# Shaping a helical minibinder against a RelE/ParE toxin

The starting design is a 68-residue minibinder that lays its second helix across two helices and a strand of its target, a type II toxin-antitoxin system RelE/ParE family toxin from Collinsella. All structures and binding outcomes here are computed predictions, not laboratory measurements.

Target sequence: MAYNVKILPTAEQEVDDIVDYLLGHGIFTARHFPDKYRSQLQLLQSGVVDYGLSKLPELAVLGYHACLVNSYVMLYYYDNEDVVIAHVFHQSQDYAALVISRNRFELLDDD

Starting design: MSEAARREKERLLADFLRLAAEHIADYERFLRENPGASPEEKERAFARAYLKILLDGINFVILYNSVQ

Computed backbone of the complex, before any changes:
Amino acid sequence: MAYNVKILPTAEQEVDDIVDYLLGHGIFTARHFPDKYRSQLQLLQSGVVDYGLSKLPELAVLGYHACLVNSYVMLYYYDNEDVVIAHVFHQSQDYAALVISRNRFELLDDD
Amino acid sequence: MSEAARREKERLLADFLRLAAEHIADYERFLRENPGASPEEKERAFARAYLKILLDGINFVILYNSVQ
């Protein structure tokens, strides 16, 4: 089943920042990321693959799936016919904490 | 295809063209503001513009093909 891909503004900004960072290490290095990013988006859109829920329980319980874009983890979730790309972080970052900190308003919106 | 879908595809294209023009303008501004920049610095500025446009294009194609 094919999916409609949505890309959240946070993910767009994070991808943009990654390319700027990688350019500091050389043009060839920076070029590899967009190619893999494109390939992963196309695979998710096609519905042929799903890489499964994040291995981090705190993200899995929120419905986050995870796949790799080179050294980066792309976090996404399903919403009906949509696959929503929410975040892209380096795999060495504490990205569960980064996602949870961005969702801290949900803990405050209990009313 | 519905009228709403046509408008969304047109908006996506317009956004991509606007972003691409901004990256080209940023590169041209770098050259004007840095006439003494080394060839390496100029090459890096060009590569930045190119890769930003490439990312914008990747996002555009995937979003455009997702419009129902």

The binder's Leu51, Leu54, Leu55 and Ile58 cover a largely hydrophobic target patch that includes Val15, Val19, Pro34 and Tyr37. Alongside, binder Arg48 and Lys52 pair with target Asp20, while Ile62 and Ser66 reach the target's strand. Below, residues belong to the binder unless identified as the target's.

## 1. Changes across both helices

What do Ala14Glu, Glu28Val, Pro39Asp and Leu63Gln do together? Predicted binding is essentially unchanged. The first three positions make no lasting target contact. Gln63 adds a hydrogen bond to the backbone of target Ile7, but Lys52 loses one to the backbone of target Asp16. The starting sequence remains the working design.

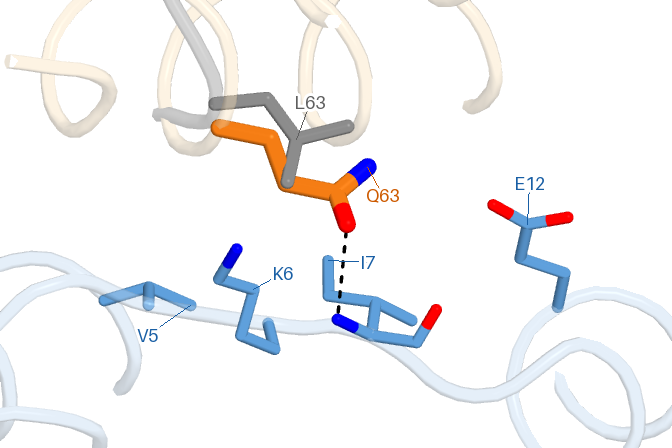
Leu63Gln near target Val5, Lys6 and Ile7, with the old side chain gray, the new one orange and target residues blue. Throughout, dashed lines are the polar contacts of just the one model drawn; some don't hold up in repeat predictions, and the text doesn't count them.

## 2. Reversing a charge on the first helix

How does Asp15Arg fare? Predicted affinity is higher, and this becomes the working design. Aspartate had no steady partner, whereas the long, positive arginine forms a salt bridge with target Glu12, the likely source of the gain.

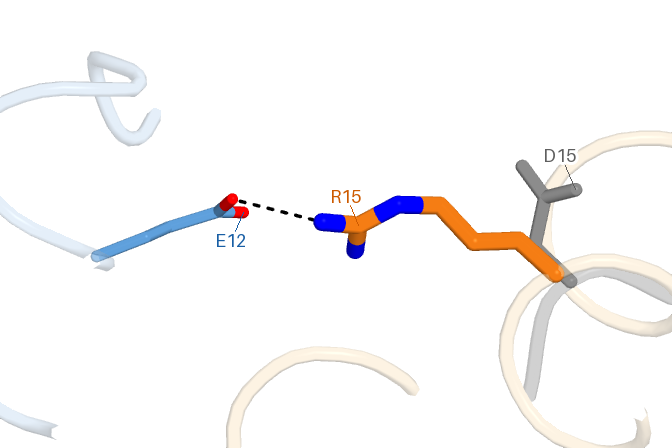
Asp15Arg beside target Glu12.

## 3. The loop and second helix

What follows from Gly36Asp, Phe46Tyr, Ala47Leu and Asp56Lys? The set is predicted to boost binding, and all four join Arg15 in the working design. Position 47 trades target Ile27 for target Leu23 and Arg31. Lys56 lies against target Glu12 and pairs with target Asp16, acids that would tend to repel the former aspartate. Positions 36 and 46 have no stable target contact. This variant alone cannot apportion the credit.

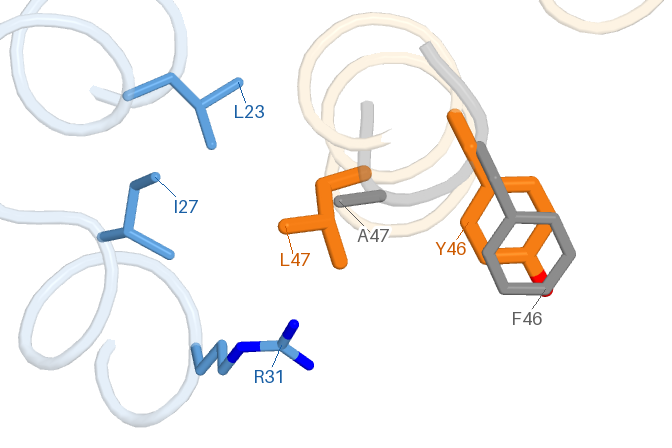
Ala47Leu and Phe46Tyr with target Leu23, Ile27 and Arg31.

## 4. Valine at position 48

Does Arg48Val matter? It leaves predicted binding about the same and is not kept. Valine gives up the salt bridge to target Asp20 but still touches target Leu23, suggesting that this charge pair is dispensable.

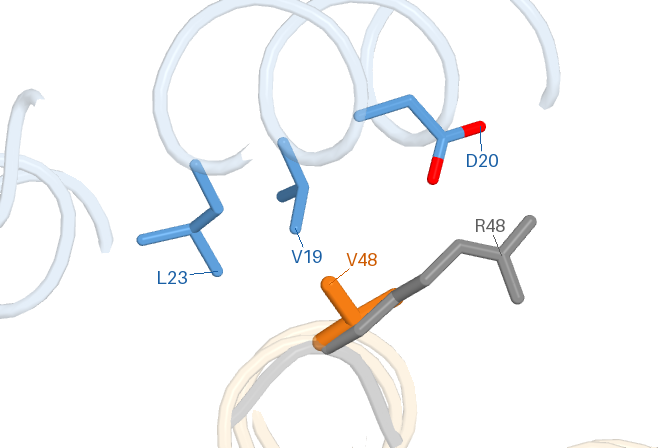
Arg48Val with target Val19, Asp20 and Leu23.

## 5. A charge at position 55

What about Leu55Arg, midway along the second helix? Predicted affinity is far lower. Leucine nestled among target Val15, Phe33, Pro34 and Tyr37; with arginine, the binder cannot be placed reliably. Burying a charge in that nonpolar patch is probably too costly.

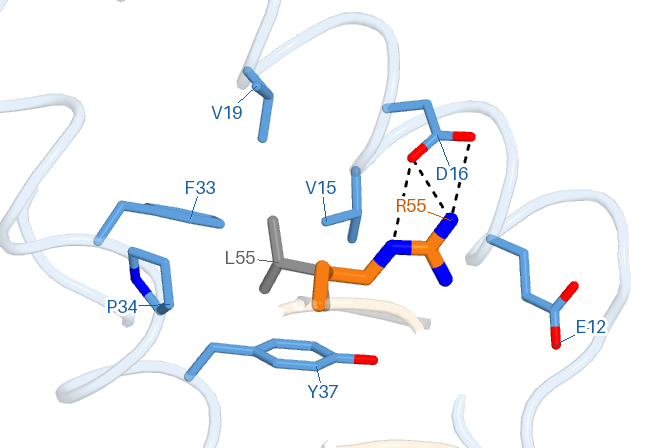
Leu55Arg with target Val15, Phe33, Pro34 and Tyr37.

## 6. Along the second helix

How do Leu47Phe, Lys52Gln, Leu55Ile and Ile58Asn combine? They are strongly disfavored by the calculation. Phe47 shifts to target Ile27, and Gln52 replaces the salt bridge to target Asp20 with a hydrogen bond. Ile55 keeps leucine's partners, while polar Asn58 loses target Tyr37. Poorer hydrophobic coverage may contribute, though no change is isolated.

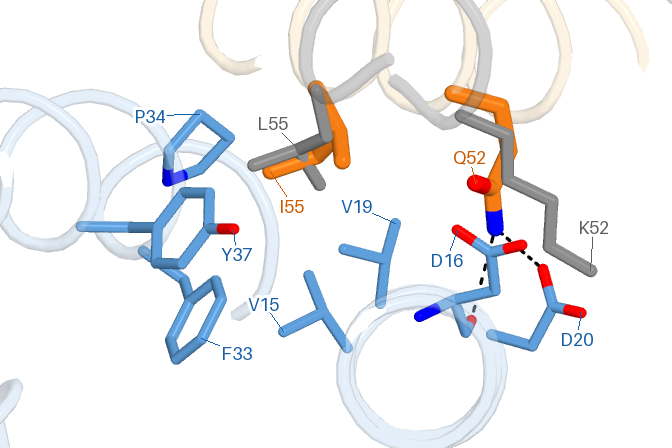
Leu55Ile and Lys52Gln with target Val15, Asp16, Asp20 and Tyr37.

## 7. Leucine at position 52

What does Lys52Leu do alone? Predicted affinity holds roughly steady, and the working design retains lysine. Leucine loses the salt bridge to target Asp20 yet still rests on target Asp16 and Val19, so lysine's hydrocarbon stem may matter more than its charge.

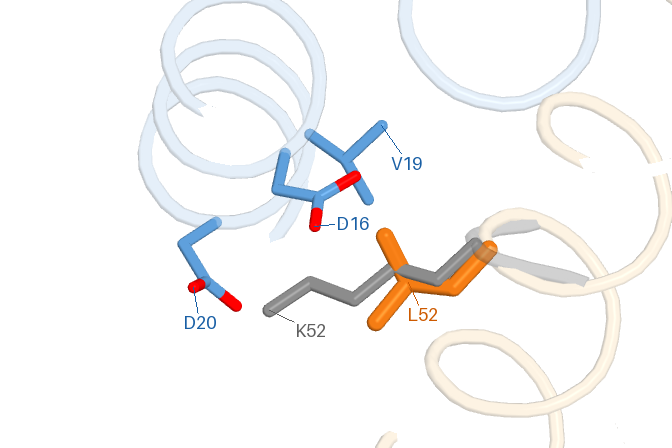
Lys52Leu beside target Asp16, Val19 and Asp20.

## 8. Three basic residues and a leucine

Where do Arg15Asn, Arg44Trp, Lys52Tyr and Leu63Met lead? Predicted binding is greatly reduced. Trp44 spreads over target Leu23, Gly26 and Ile27, and Met63 moves from target Lys6 to Ile7. Positions 15 and 52 lose their salt bridges. Removing three positive charges near an acidic surface may outweigh the added packing.

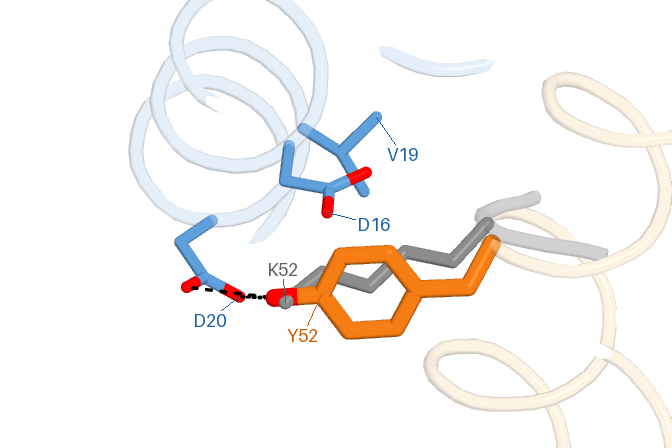
Lys52Tyr with target Asp16, Val19 and Asp20.

## 9. A shorter acid

Does Glu43Asp, early in the second helix, make a difference? The calculation finds little, and glutamate stays. The shorter side chain no longer reaches target Arg31, so that salt bridge appears to contribute little.

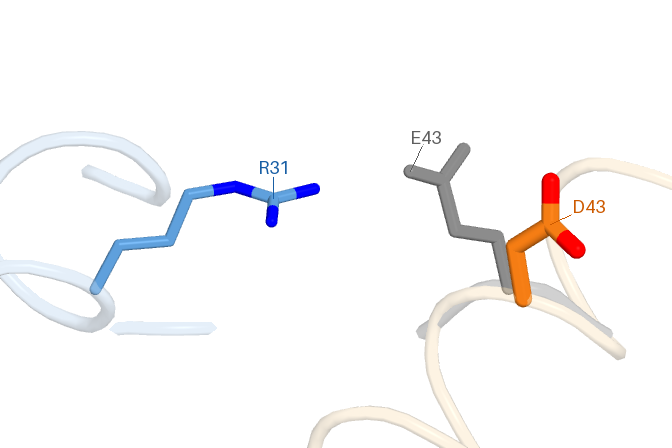
Glu43Asp near target Arg31.

## 10. A set of polar side chains

What happens with Leu47Tyr, Arg48His, Lys56Arg and Ile58Gln? The combination is computed to be highly unfavorable. Arg56 pairs with both target Glu12 and Asp16, and His48 hydrogen-bonds to target Asp20. However, Tyr47 leaves target Leu23 and Arg31 for Ile27, and Gln58 loses target Tyr37. As in variant 6, disturbed packing is a plausible cause.

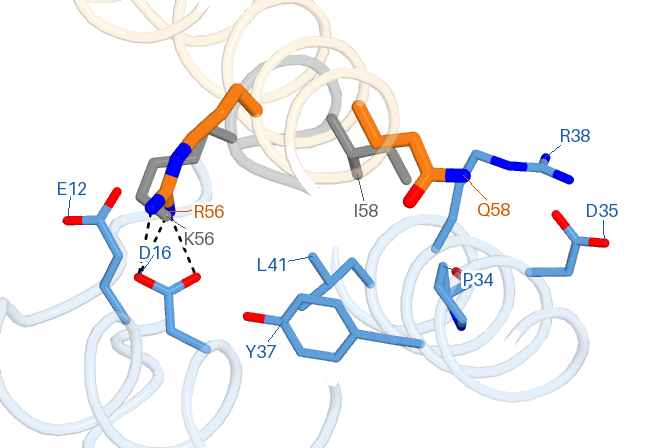
Ile58Gln and Lys56Arg with target Glu12, Asp16, Pro34 and Tyr37.

## 11. A pair of tryptophans

How does the design take Glu43Gln, Leu47Trp, Lys52Arg and Ile58Trp? Predicted affinity is lower. Gln43 and Trp47 both meet target Ile27, and Arg52 bridges target Asp16 and Asp20. Trp58 keeps target Arg38 but loses target Pro34 and Tyr37, perhaps because its ring is too bulky to fit.

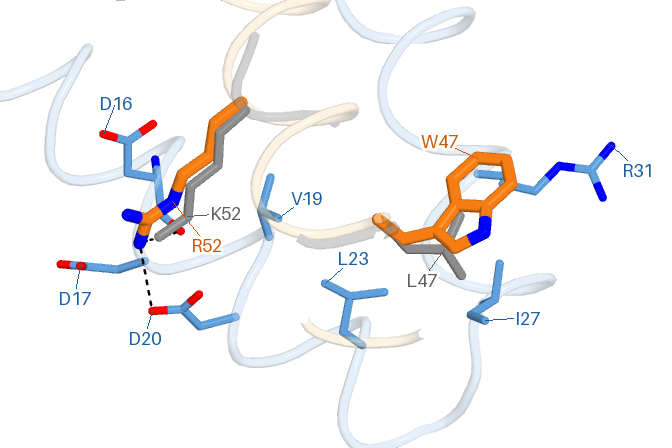
Lys52Arg and Leu47Trp with target Asp16, Asp20, Ile27 and Arg31.

## 12. Moving a branch

And Ile58Leu by itself? It is computed to be about neutral and is not adopted. Leucine holds target Pro34 and Arg38 while losing target Tyr37. That lost contact alone therefore seems insufficient to explain variants 6, 10 and 11; side-chain size and hydrophobicity may count for more.

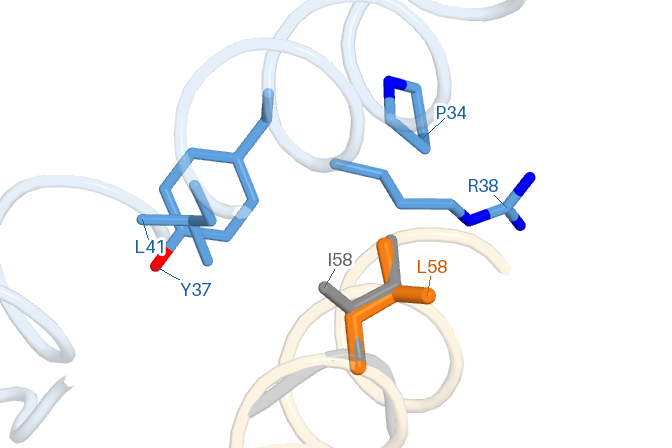
Ile58Leu with target Pro34, Tyr37, Arg38 and Leu41.

## 13. Two charges and the helix end

What comes of Arg15Glu, Lys56Ile, Ile62Thr and Leu63Val? Together they are predicted to diminish binding. The salt bridges from positions 15 and 56 to target Glu12 and Asp16 disappear, a likely cost. Near the strand, the smaller Thr62 loses target Leu41, and Val63 shifts to target Ile7.

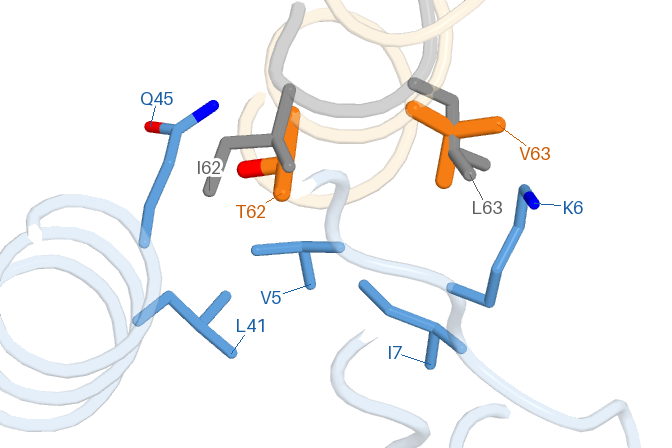
Ile62Thr and Leu63Val with target Val5, Lys6, Ile7 and Leu41.

## 14. Exchanging leucines

What is the effect of Leu19Ile, Leu51Phe, Leu54Ala and Leu55Tyr? Predicted binding is sharply reduced. Positions 51, 54 and 55 all lose target Pro34: Phe51 turns toward target Leu23, Ile27 and Arg31, Ala54 falls out of contact, and Tyr55 hydrogen-bonds to the backbone of target Glu12. The central leucines probably fit this surface better.

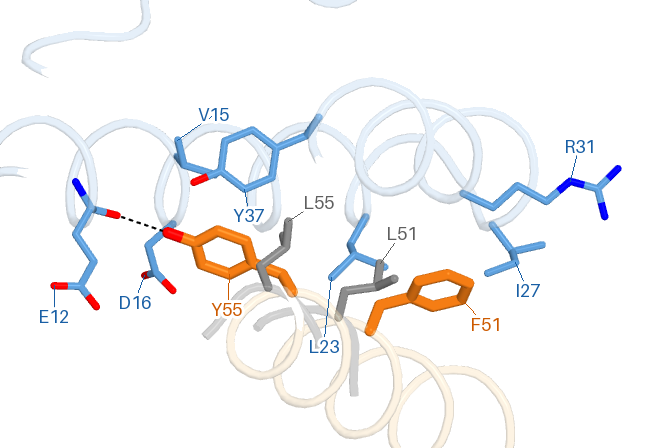
Leu55Tyr and Leu51Phe with target Glu12, Leu23, Ile27 and Tyr37.

## 15. Polarity and size

How about Arg48Asn, Leu51Ser, Lys56His and Leu63Trp? This variant is disfavored by the calculation. Hydrogen bonds replace the salt bridges at 48 and 56, and the small, polar Ser51 retains target Val19 but loses target Ala30 and Pro34. Trp63 adds contact with target Ile7, apparently too little to compensate.

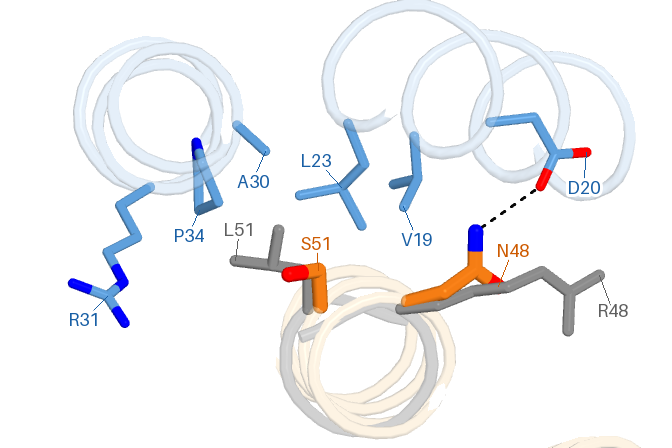
Leu51Ser and Arg48Asn with target Val19, Asp20, Ala30 and Pro34.

## 16. Alanines and aromatics

What do Leu19Ala, His23Ala, Leu47Phe and Leu63Tyr bring? Predicted affinity is much lower. Phe47 swaps target Leu23 for Ile27, while Tyr63 stays on target Lys6. Leu19 and His23, on the first helix, only grazed the target. The contacts hardly explain so large a drop; those two residues might support the binder's own fold.

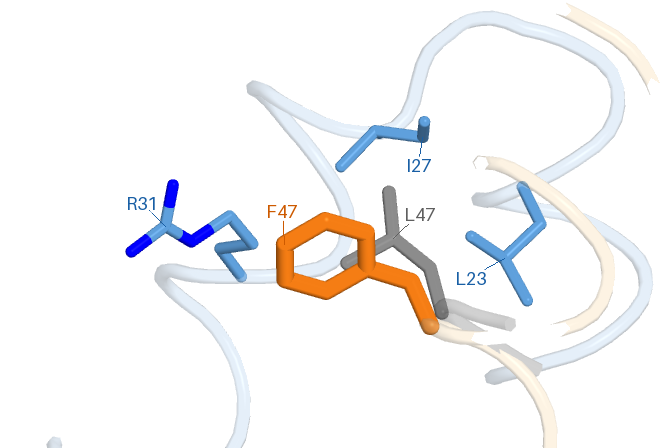
Leu47Phe with target Leu23, Ile27 and Arg31.

## 17. Aspartate at position 56

What if Lys56Asp restores the starting residue? The reversal is computed to be unfavorable. Aspartate loses both target Glu12 and Asp16, consistent with like charges repelling. This isolates one change from variant 3 and supports a contribution from Lys56.

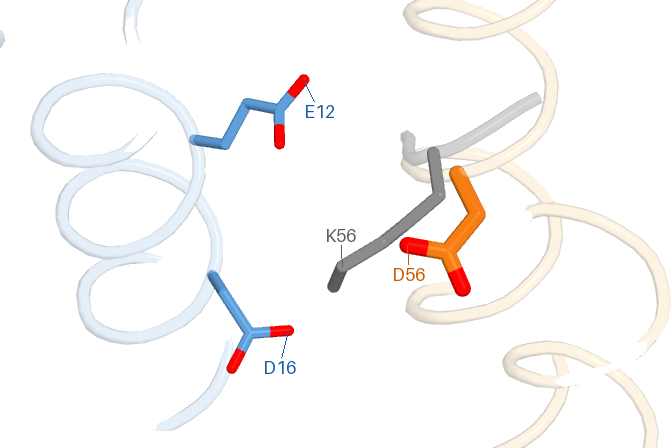
Lys56Asp beside target Glu12 and Asp16.

## 18. Histidine on the first helix

Does Arg15His shift the balance? Predicted binding is practically unchanged, and arginine stays. Histidine replaces the salt bridge to target Glu12 with a hydrogen bond, which seems to serve about as well.

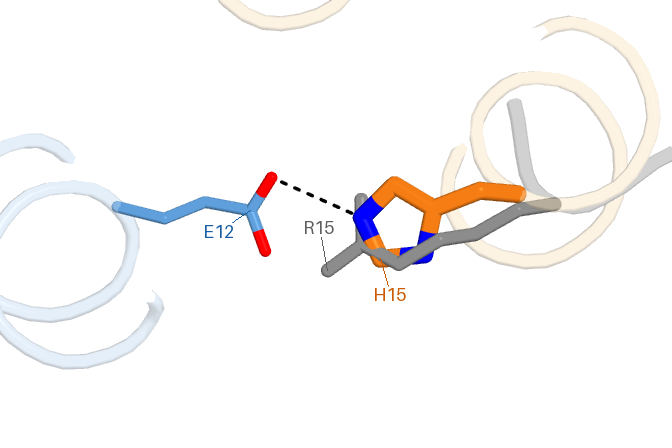
Arg15His beside target Glu12.

## 19. Redistributing hydrophobic residues

How do Arg44Leu, Leu55Asn, Lys56Ile and Ile58Met perform? They are predicted to diminish binding severely. No dependable bound arrangement emerges, so new contacts cannot be read. Losing Leu55 and Lys56 is a reasonable suspect, given variants 5 and 17.

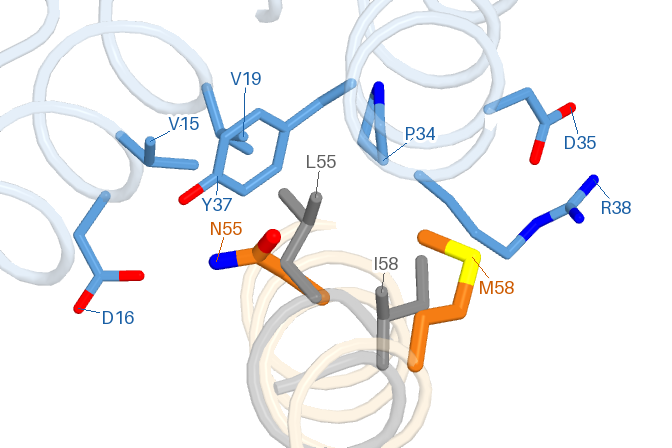
Leu55Asn and Ile58Met with target Val15, Val19, Pro34 and Tyr37.

## What this target wants

The best design is variant 3, which carries Asp15Arg, Gly36Asp, Phe46Tyr, Ala47Leu and Asp56Lys. Its predicted binding is far better than the starting design's, and its interface is modelled with confidence.

Final design: MSEAARREKERLLARFLRLAAEHIADYERFLRENPDASPEEKERAYLRAYLKILLKGINFVILYNSVQ

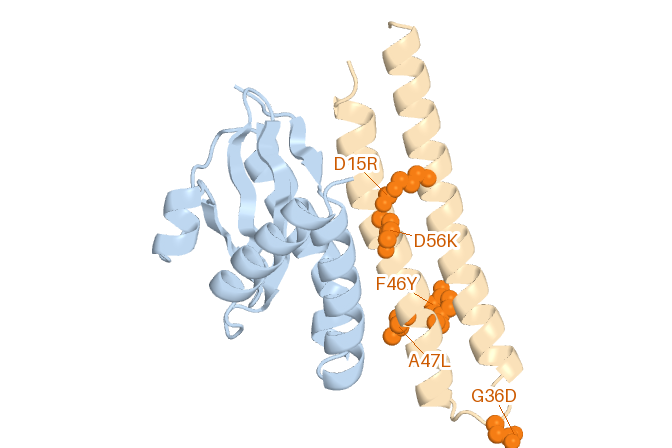
The final complex, with the target pale blue, the binder pale orange and side chains that differ from the start as orange spheres.

The predictions favor a helix with medium-sized aliphatic residues at 51, 54, 55 and 58, covering the target patch around Val19, Pro34 and Tyr37. The clearest evidence is at Leu55, while position 58 accepts isoleucine or leucine. Leu47 and Ile62 extend this face, although neither was tested alone.

Beside that patch, target Glu12 and Asp16 favor complementary partners: lysine at 56, and arginine or histidine at 15. The salt bridges from positions 43, 48 and 52 each appear dispensable individually.

The calculations argue against arginine at 55 and aspartate at 56. They also disfavor polar or aromatic replacements in the central patch and aromatics at 47, with less certainty because those came alongside other changes.